# Mutating a minibinder against a head-tail adaptor protein

The target is a head-tail adaptor protein from Cyclobacteriaceae, or possibly one domain of it. Its binding site spans several strands and neighbouring loops, mixing hydrophobic and charged side chains.

Target sequence: MNVGGFDRLVRIEEVSITRNSYGEEVIEWVEVETVFAEKYDKLNRESFQANQLVASTSTVFTMYFLDGVTERMRLVDLDTNVIYQIEGIKEVGYREGLQLLTFTKDRFSNE

Starting 65-residue binder: SDEEIERELQSAIRMVVELKERGEPLFTEEVMRRLERLMEAIMRSDSVILSQTYMHLLRWMMRNQ

Co-folded model of the target and the binder:
Amino acid sequence: MNVGGFDRLVRIEEVSITRNSYGEEVIEWVEVETVFAEKYDKLNRESFQANQLVASTSTVFTMYFLDGVTERMRLVDLDTNVIYQIEGIKEVGYREGLQLLTFTKDRFSNE
Amino acid sequence: SDEEIERELQSAIRMVVELKERGEPLFTEEVMRRLERLMEAIMRSDSVILSQTYMHLLRWMMRNQ
């Protein structure tokens, strides 16, 4: 694993649901961990839906191994503030690293 | 220990991220003092991982100031 490419500072967040003093649910993303990772944008396979070619993009983040990371969490790139949803998690080596397959929420924000 | 150094490095990372989020300067006297202590400790630890993380933090700070 080449750590020289771990140049992106990313924050891993999870949902915390609490109730305010008025009894309303408040959804809050709270920090789980902030780490340096390698960021790699993959050219994704276009999918065919109703005979229409639909392009999509995913991003792979590689970092040192962390216990407790789940697909329910999200990742924020702290250089760009782009939010990535975690789609898959693969351990690299034995407890050496993680690869997070993500897709960007900002793809739908018309940047 | 390496664990102590890692905790101090993580604390420094959180501090500079908070500064950026508030729109404040990253290279304050306190941050510079922490970075000096971390550099000295990391050099004594001989940890490649901590050294590379430290360098990535410096580079991140330079491009985000």
């Amino acid at each position: 694993m080449n750590v020289g490419g771990f140049d992106r500072l990313v924050r891993i967040e999870e949902v915390s649901i609490t109730r305010n003093s008025y009894g309303e649910e408040v959804i809050e993303w709270v920090e789980v961990e902030t780490v340096f990772a390698e960021k790699y944008d993959k050219l994704n396979r276009e999918s065919f839906q109703a005979n229409q070619l639909v392009a999509s993009t995913s991003t792979v983040f590689t970092m040192y191994f962390l216990d407790g990371v789940t697909e329910r969490m999200r990742l924020v790139d702290l250089d760009t503030n782009v939010i990535y949803q975690i789609e898959g998690i693969k351990e690299v080596g034995y407890r050496e690293g993680l690869q997070l397959l993500t897709f960007t929420k900002d793809r739908f924000s018309n940047e | 220990s390496d664990e102590e150094i890692e905790r101090e490095l993580q604390s420094a990372i959180r501090m500079v991220v908070e500064l950026k989020e508030r729109g404040e300067p990253l290279f304050t006297e306190e941050v510079m003092r922490r970075l000096e202590r971390l550099m000295e400790a990391i050099m004594r630890s001989d940890s490649v991982i901590l050294s590379q993380t430290y360098m990535h933090l410096l580079r991140w700070m330079m491009r985000n100031q």

All structures and changes in binding here are computed, and none is confirmed by measurement.

The target's strands supply D7, L9, R11, E31, V32, E33, T34, F36 and Y64 to the site, and its loops supply V3, F6, L78 and D79. The binder meets them with helices 1 and 3. Every mutation is in the binder, and each mutant is compared with the parent sequence, meaning the best design so far.

## V17A

The predicted effect of V17A is unfavorable for binding. Valine on helix 1 rests against target L78, whereas alanine only grazes target L9, T34 and L78. Binder Q52 gains a hydrogen bond to target Y64, but binder T53 and H56 lose their packing with target F36 and D7, respectively. The thinner packing probably outweighs the new bond.

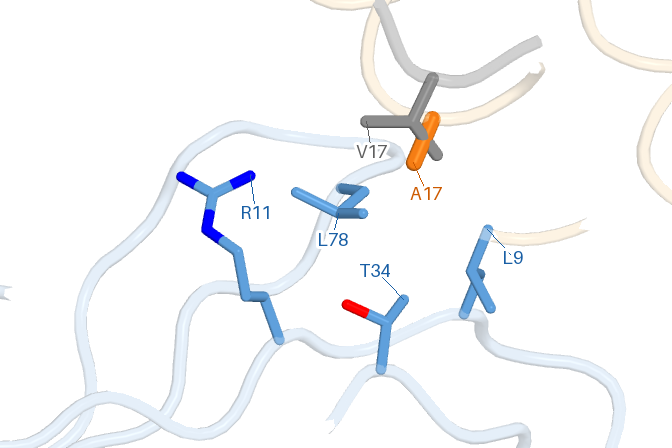
V17A, with the old side chain gray, the new one orange, and target L9, R11, T34 and L78 blue. These views use one predicted model apiece and draw its polar contacts as dashes; a bond that most other predictions lack is treated as absent in the text.

## Q10S

Checked in silico, Q10S looks like a wash. Glutamine on helix 1 hydrogen-bonds to the backbone of target T34, while the shorter serine makes no lasting contact. That bond seems to add little, and the parent sequence stays.

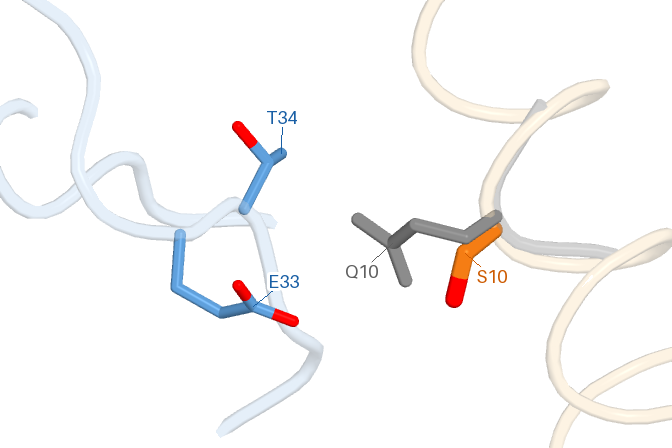
Q10S beside target E33 and T34.

## Q52N

With Q52N, the modelled complex seems about as tightly bound. Shortening this helix 3 amide trades packing against target V3 for a light brush with V3 and Y64, and binder H56 stops packing against target D7. These losses appear tolerable, but the mutant is not kept.

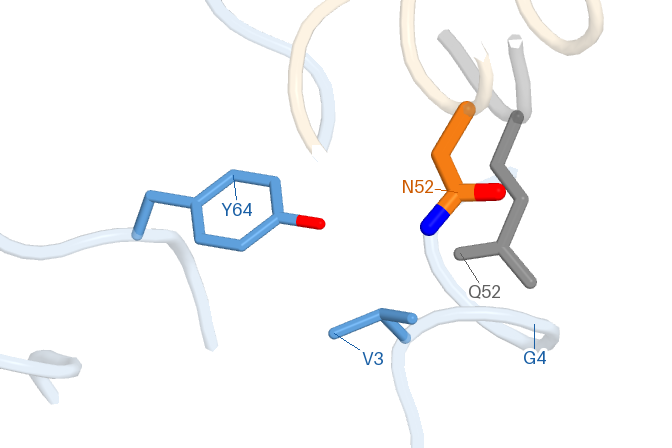
Q52N beside target V3, G4 and Y64.

## E21Q

The computed effect of E21Q is unfavorable for binding. Glutamate on helix 1 forms a salt bridge with target R11, and the mutant cannot be placed reliably on the target. Glutamine is similar in size but neutral, which suggests that the charge matters.

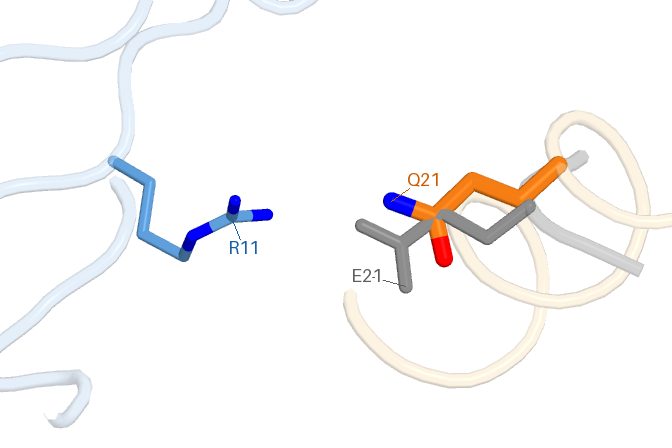
E21Q beside target R11.

## N64D

In silico, N64D looks like a large downgrade. Asparagine at the end of helix 3 hydrogen-bonds to target D79, while the mutant has no dependable binding arrangement. Aspartate lacks the amide donor and probably repels the target's carboxylate.

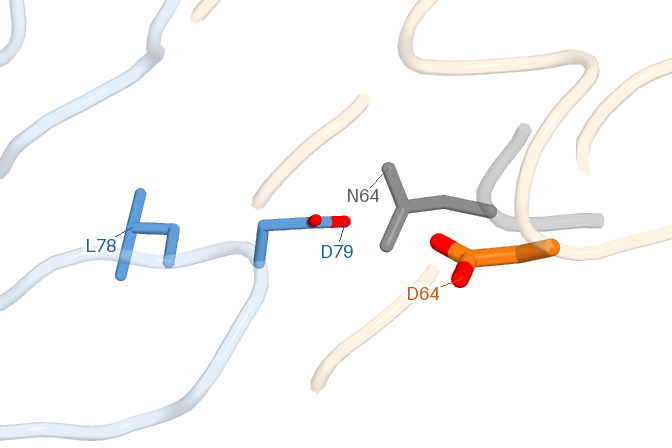
N64D beside target L78 and D79.

## R14A

With R14A, the predicted complex seems more loosely bound. Arginine on helix 1 forms a salt bridge with target E31, whereas alanine finds no stable partner. Binder K20 gains a hydrogen bond to the backbone of target D79, apparently too little to replace the charge pair.

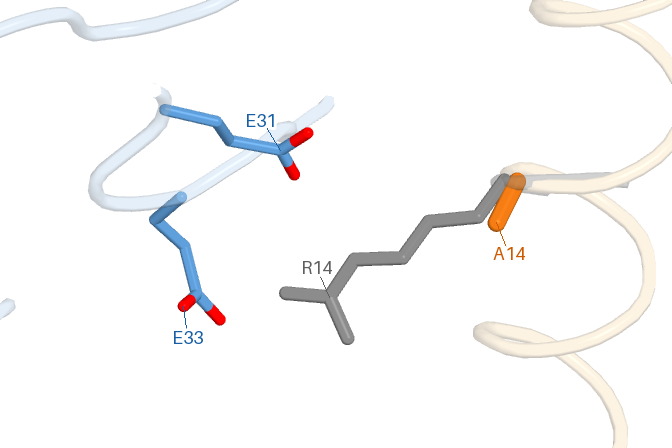
R14A beside target E31 and E33.

## L57M

L57M is predicted to be unfavorable for binding. Both side chains reach from helix 3 to target F36, but hydrogen bonds disappear elsewhere: binder K20 to the backbone of target L78, and binder W60 to target D79. Branched leucine may seat the helices better than flexible methionine.

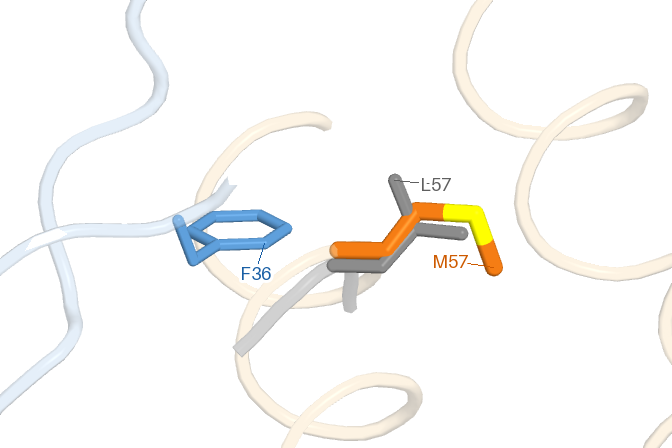
L57M beside target F36.

## K20A

Checked computationally, K20A looks like a major downgrade. Lysine on helix 1 donates a hydrogen bond to the backbone of target L78, and with alanine the binder's placement becomes uncertain. Losing that bond, or a positive charge near target D79, may be responsible.

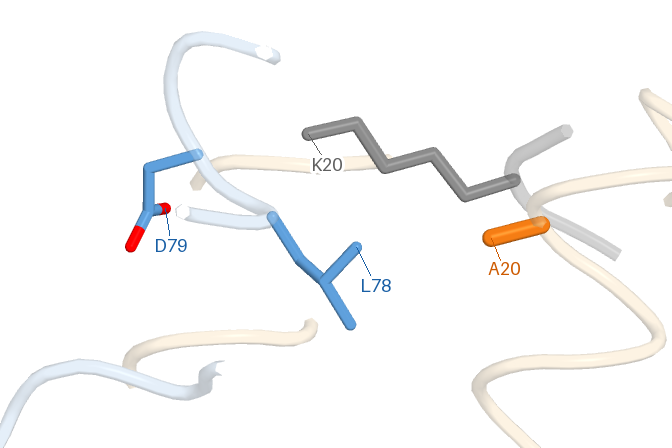
K20A beside target L78 and D79.

## I49V

With I49V, the complex is predicted to hold about as tightly. Valine on helix 3 leans against target Y64 as isoleucine does, so the extra carbon seems dispensable. The starting design remains the parent sequence.

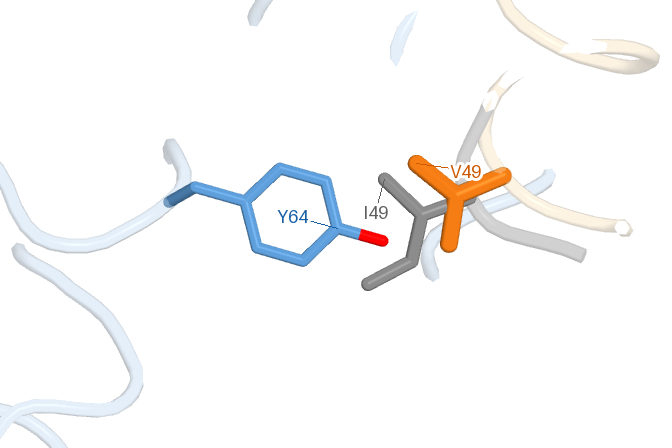
I49V beside target Y64.

## T53Y

The predicted effect of T53Y is strongly unfavorable for binding. Threonine on helix 3 sits against target F36, and the mutant yields no trustworthy bound structure. A tyrosine ring is plausibly too bulky for this space.

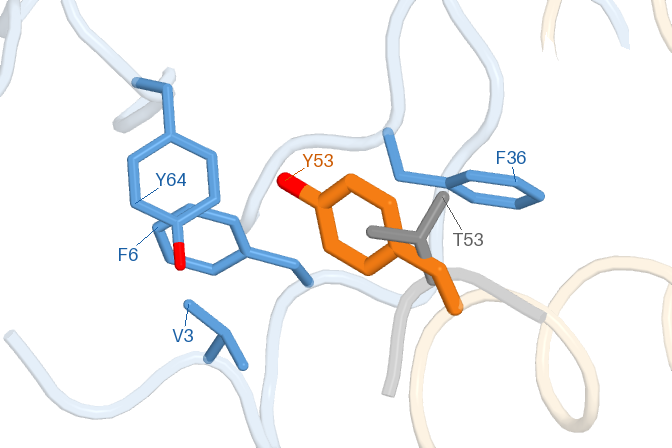
T53Y beside target V3, F6, F36 and Y64.

## I49K and Q52N

In silico, I49K with Q52N looks like an upgrade, and this mutant becomes the parent sequence. Lysine preserves the packing of helix 3 against target Y64, while asparagine only skims target V3 and Y64.

Lysine can lay its hydrocarbon stem on an aromatic ring and leave its charged tip in water. Since Q52N alone is neutral, the gain may come from lysine or from the combination; the contacts do not settle it.

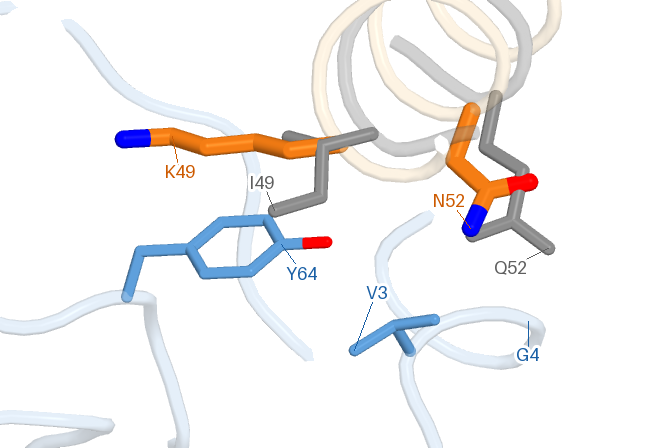
I49K and Q52N beside target V3, G4 and Y64.

## V17A alongside K49 and N52

With V17A, the modelled complex now seems more tightly bound, and the mutation is carried forward. Alanine again gives up firm contact with target L78. This time, however, new packing appears between binder I13 and target F36, binder R14 and target E31, and binder N52 and target V3.

The same mutation is unfavorable in the starting design. Perhaps a smaller side chain lets the binder settle closer only once helix 3 has changed. A mutation's effect can depend on residues in another helix.

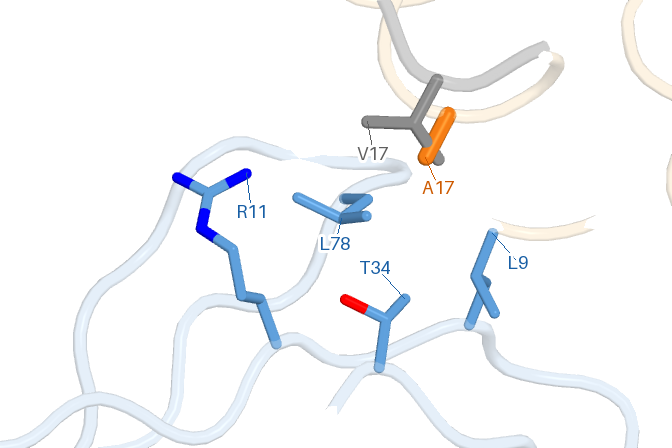
V17A beside target L9, R11, T34 and L78.

## I13F and L57I

The computed effect of I13F with L57I is strongly unfavorable for binding. In the parent sequence, I13 on helix 1 nestles among target L9, T34 and F36, and L57 on helix 3 meets that same F36. The mutant has no reliable placement. Added bulk or altered branching could spoil this cluster, but neither mutation is isolated.

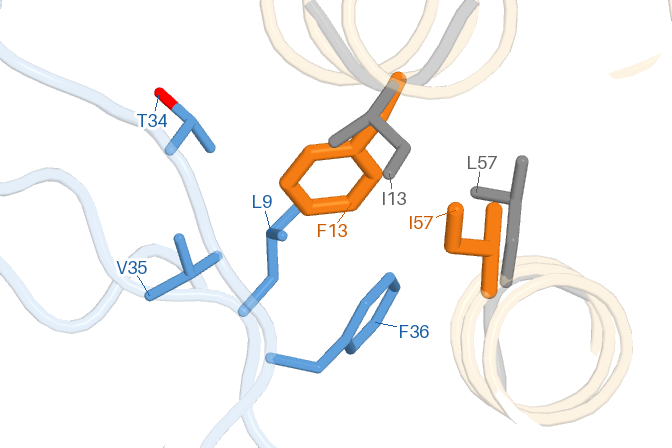
I13F and L57I laid onto the parent sequence's pose, beside target L9, T34, V35 and F36.

## N52S

Checked in silico, N52S makes little difference and is not kept. Asparagine lies against target V3, while serine only brushes V3 and Y64. As with Q52N, this helix 3 position seems to tolerate a shorter polar side chain.

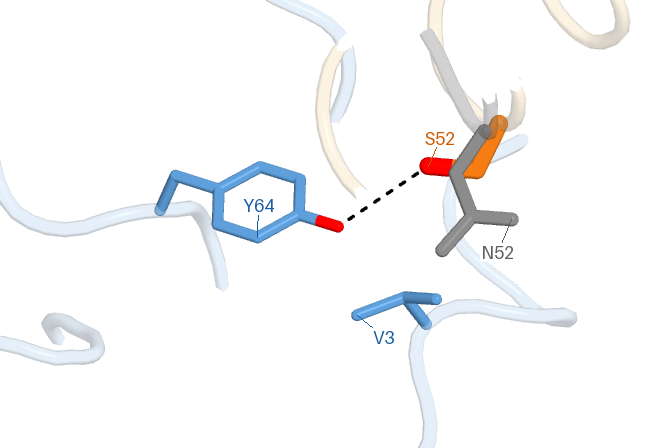
N52S beside target V3 and Y64.

## H56M

With H56M, the predicted complex seems more tightly bound, giving a new parent sequence. Histidine on helix 3 hydrogen-bonds to the backbones of target V3 and F6 and contacts target G4, F6 and F36. Methionine gives up those bonds and fits against target V3, F6 and F36.

A flexible nonpolar chain probably suits this hydrophobic patch better. Interface hydrogen bonds replace bonds to water, so their net value can be small.

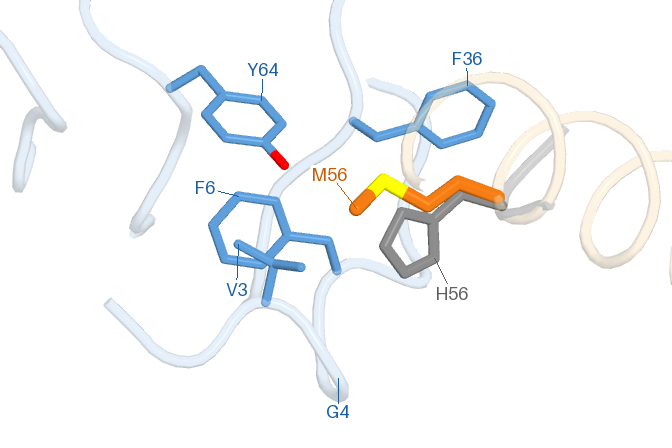
H56M beside target V3, G4, F6, F36 and Y64.

## M56A and W60E

M56A with W60E is predicted to be strongly unfavorable for binding. On helix 3, methionine covers target V3, F6 and F36, while tryptophan covers target L9 and F36 and hydrogen-bonds to target D79. The mutant finds no convincing bound position. Lost hydrophobic surface and a new negative charge near target D79 are likely causes, though their shares are unknown.

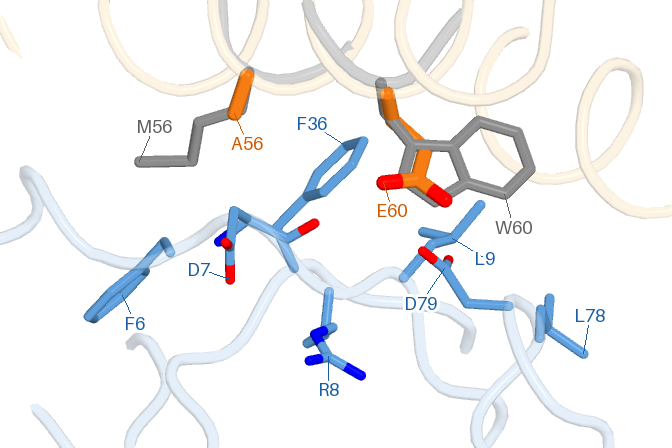
M56A and W60E laid onto the parent sequence's pose, with target residues including F6, L9, F36 and D79.

## R37A and M56F

In silico, R37A with M56F looks like a wash, and the parent sequence stays. Binder position 37, on helix 2, has no persistent target contact either way. Phenylalanine meets target V3, F6 and F36 as methionine does, although binder N52 loses its packing with V3. The patch appears to accept either hydrophobic side chain, but M56F is not tested alone.

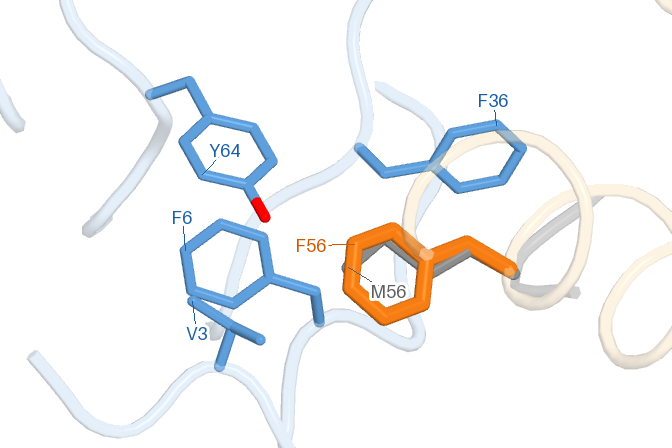
M56F beside target V3, F6, F36 and Y64.

## K49P and L57F

With K49P and L57F, the modelled complex seems more loosely bound. On helix 3, proline scarcely reaches target Y64, where lysine rests, while phenylalanine keeps leucine's contact with target F36. Binder Q10 and I13 lose packing with target E33 and T34, respectively. The larger ring may displace helix 1, or proline may alter helix 3; this mutant cannot distinguish the two.

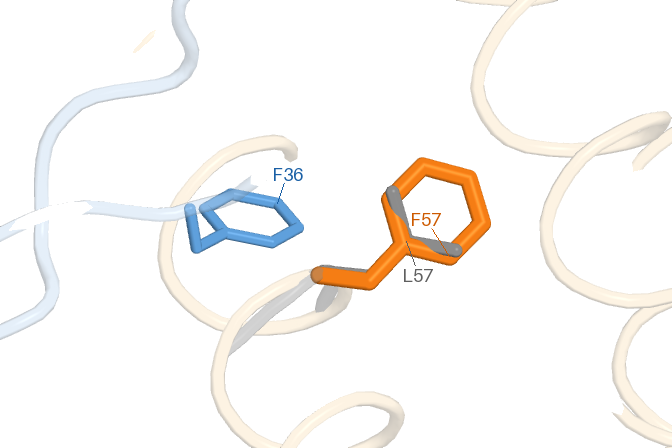
L57F beside target F36.

## The final design

The best design carries V17A, I49K, Q52N and H56M. It is predicted to bind far better than the start, and its interface is modelled with confidence.

Final sequence: SDEEIERELQSAIRMVAELKERGEPLFTEEVMRRLERLMEAIMRSDSVKLSNTYMMLLRWMMRNQ

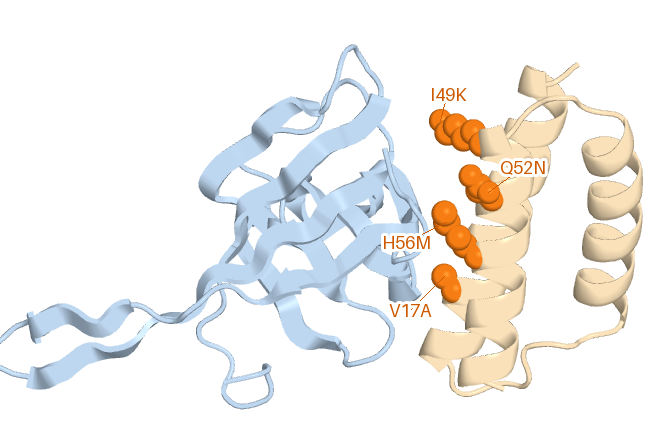
The final complex, with the target pale blue, the binder pale orange, and the side chains that differ from the start as orange spheres.

## What this target wants from a binder

The predictions favor a hydrophobic centre over target V3, F6, L9 and F36. The binder supplies it with branched I13 and L57, aromatic W60, and a sizeable nonpolar residue at 56, either methionine or possibly phenylalanine.

Around that centre they favor complementary polar groups: positive binder R14 against target E31 and E33, and negative binder E21 against target R11. Binder R63 pairs with target D79, though no mutant tests it. Binder K20 and N64 also seem worth keeping, since replacing them is costly in the starting design, even though neither holds a steady contact in the final one.

Lysine at binder position 49 is favored together with a small polar residue at 52, and alanine at 17 helps only in that setting. The predictions disfavor tyrosine at binder position 53, replacing binder L57, stripping or crowding the hydrophobic centre, breaking the salt bridges, and placing acidic side chains near target D79.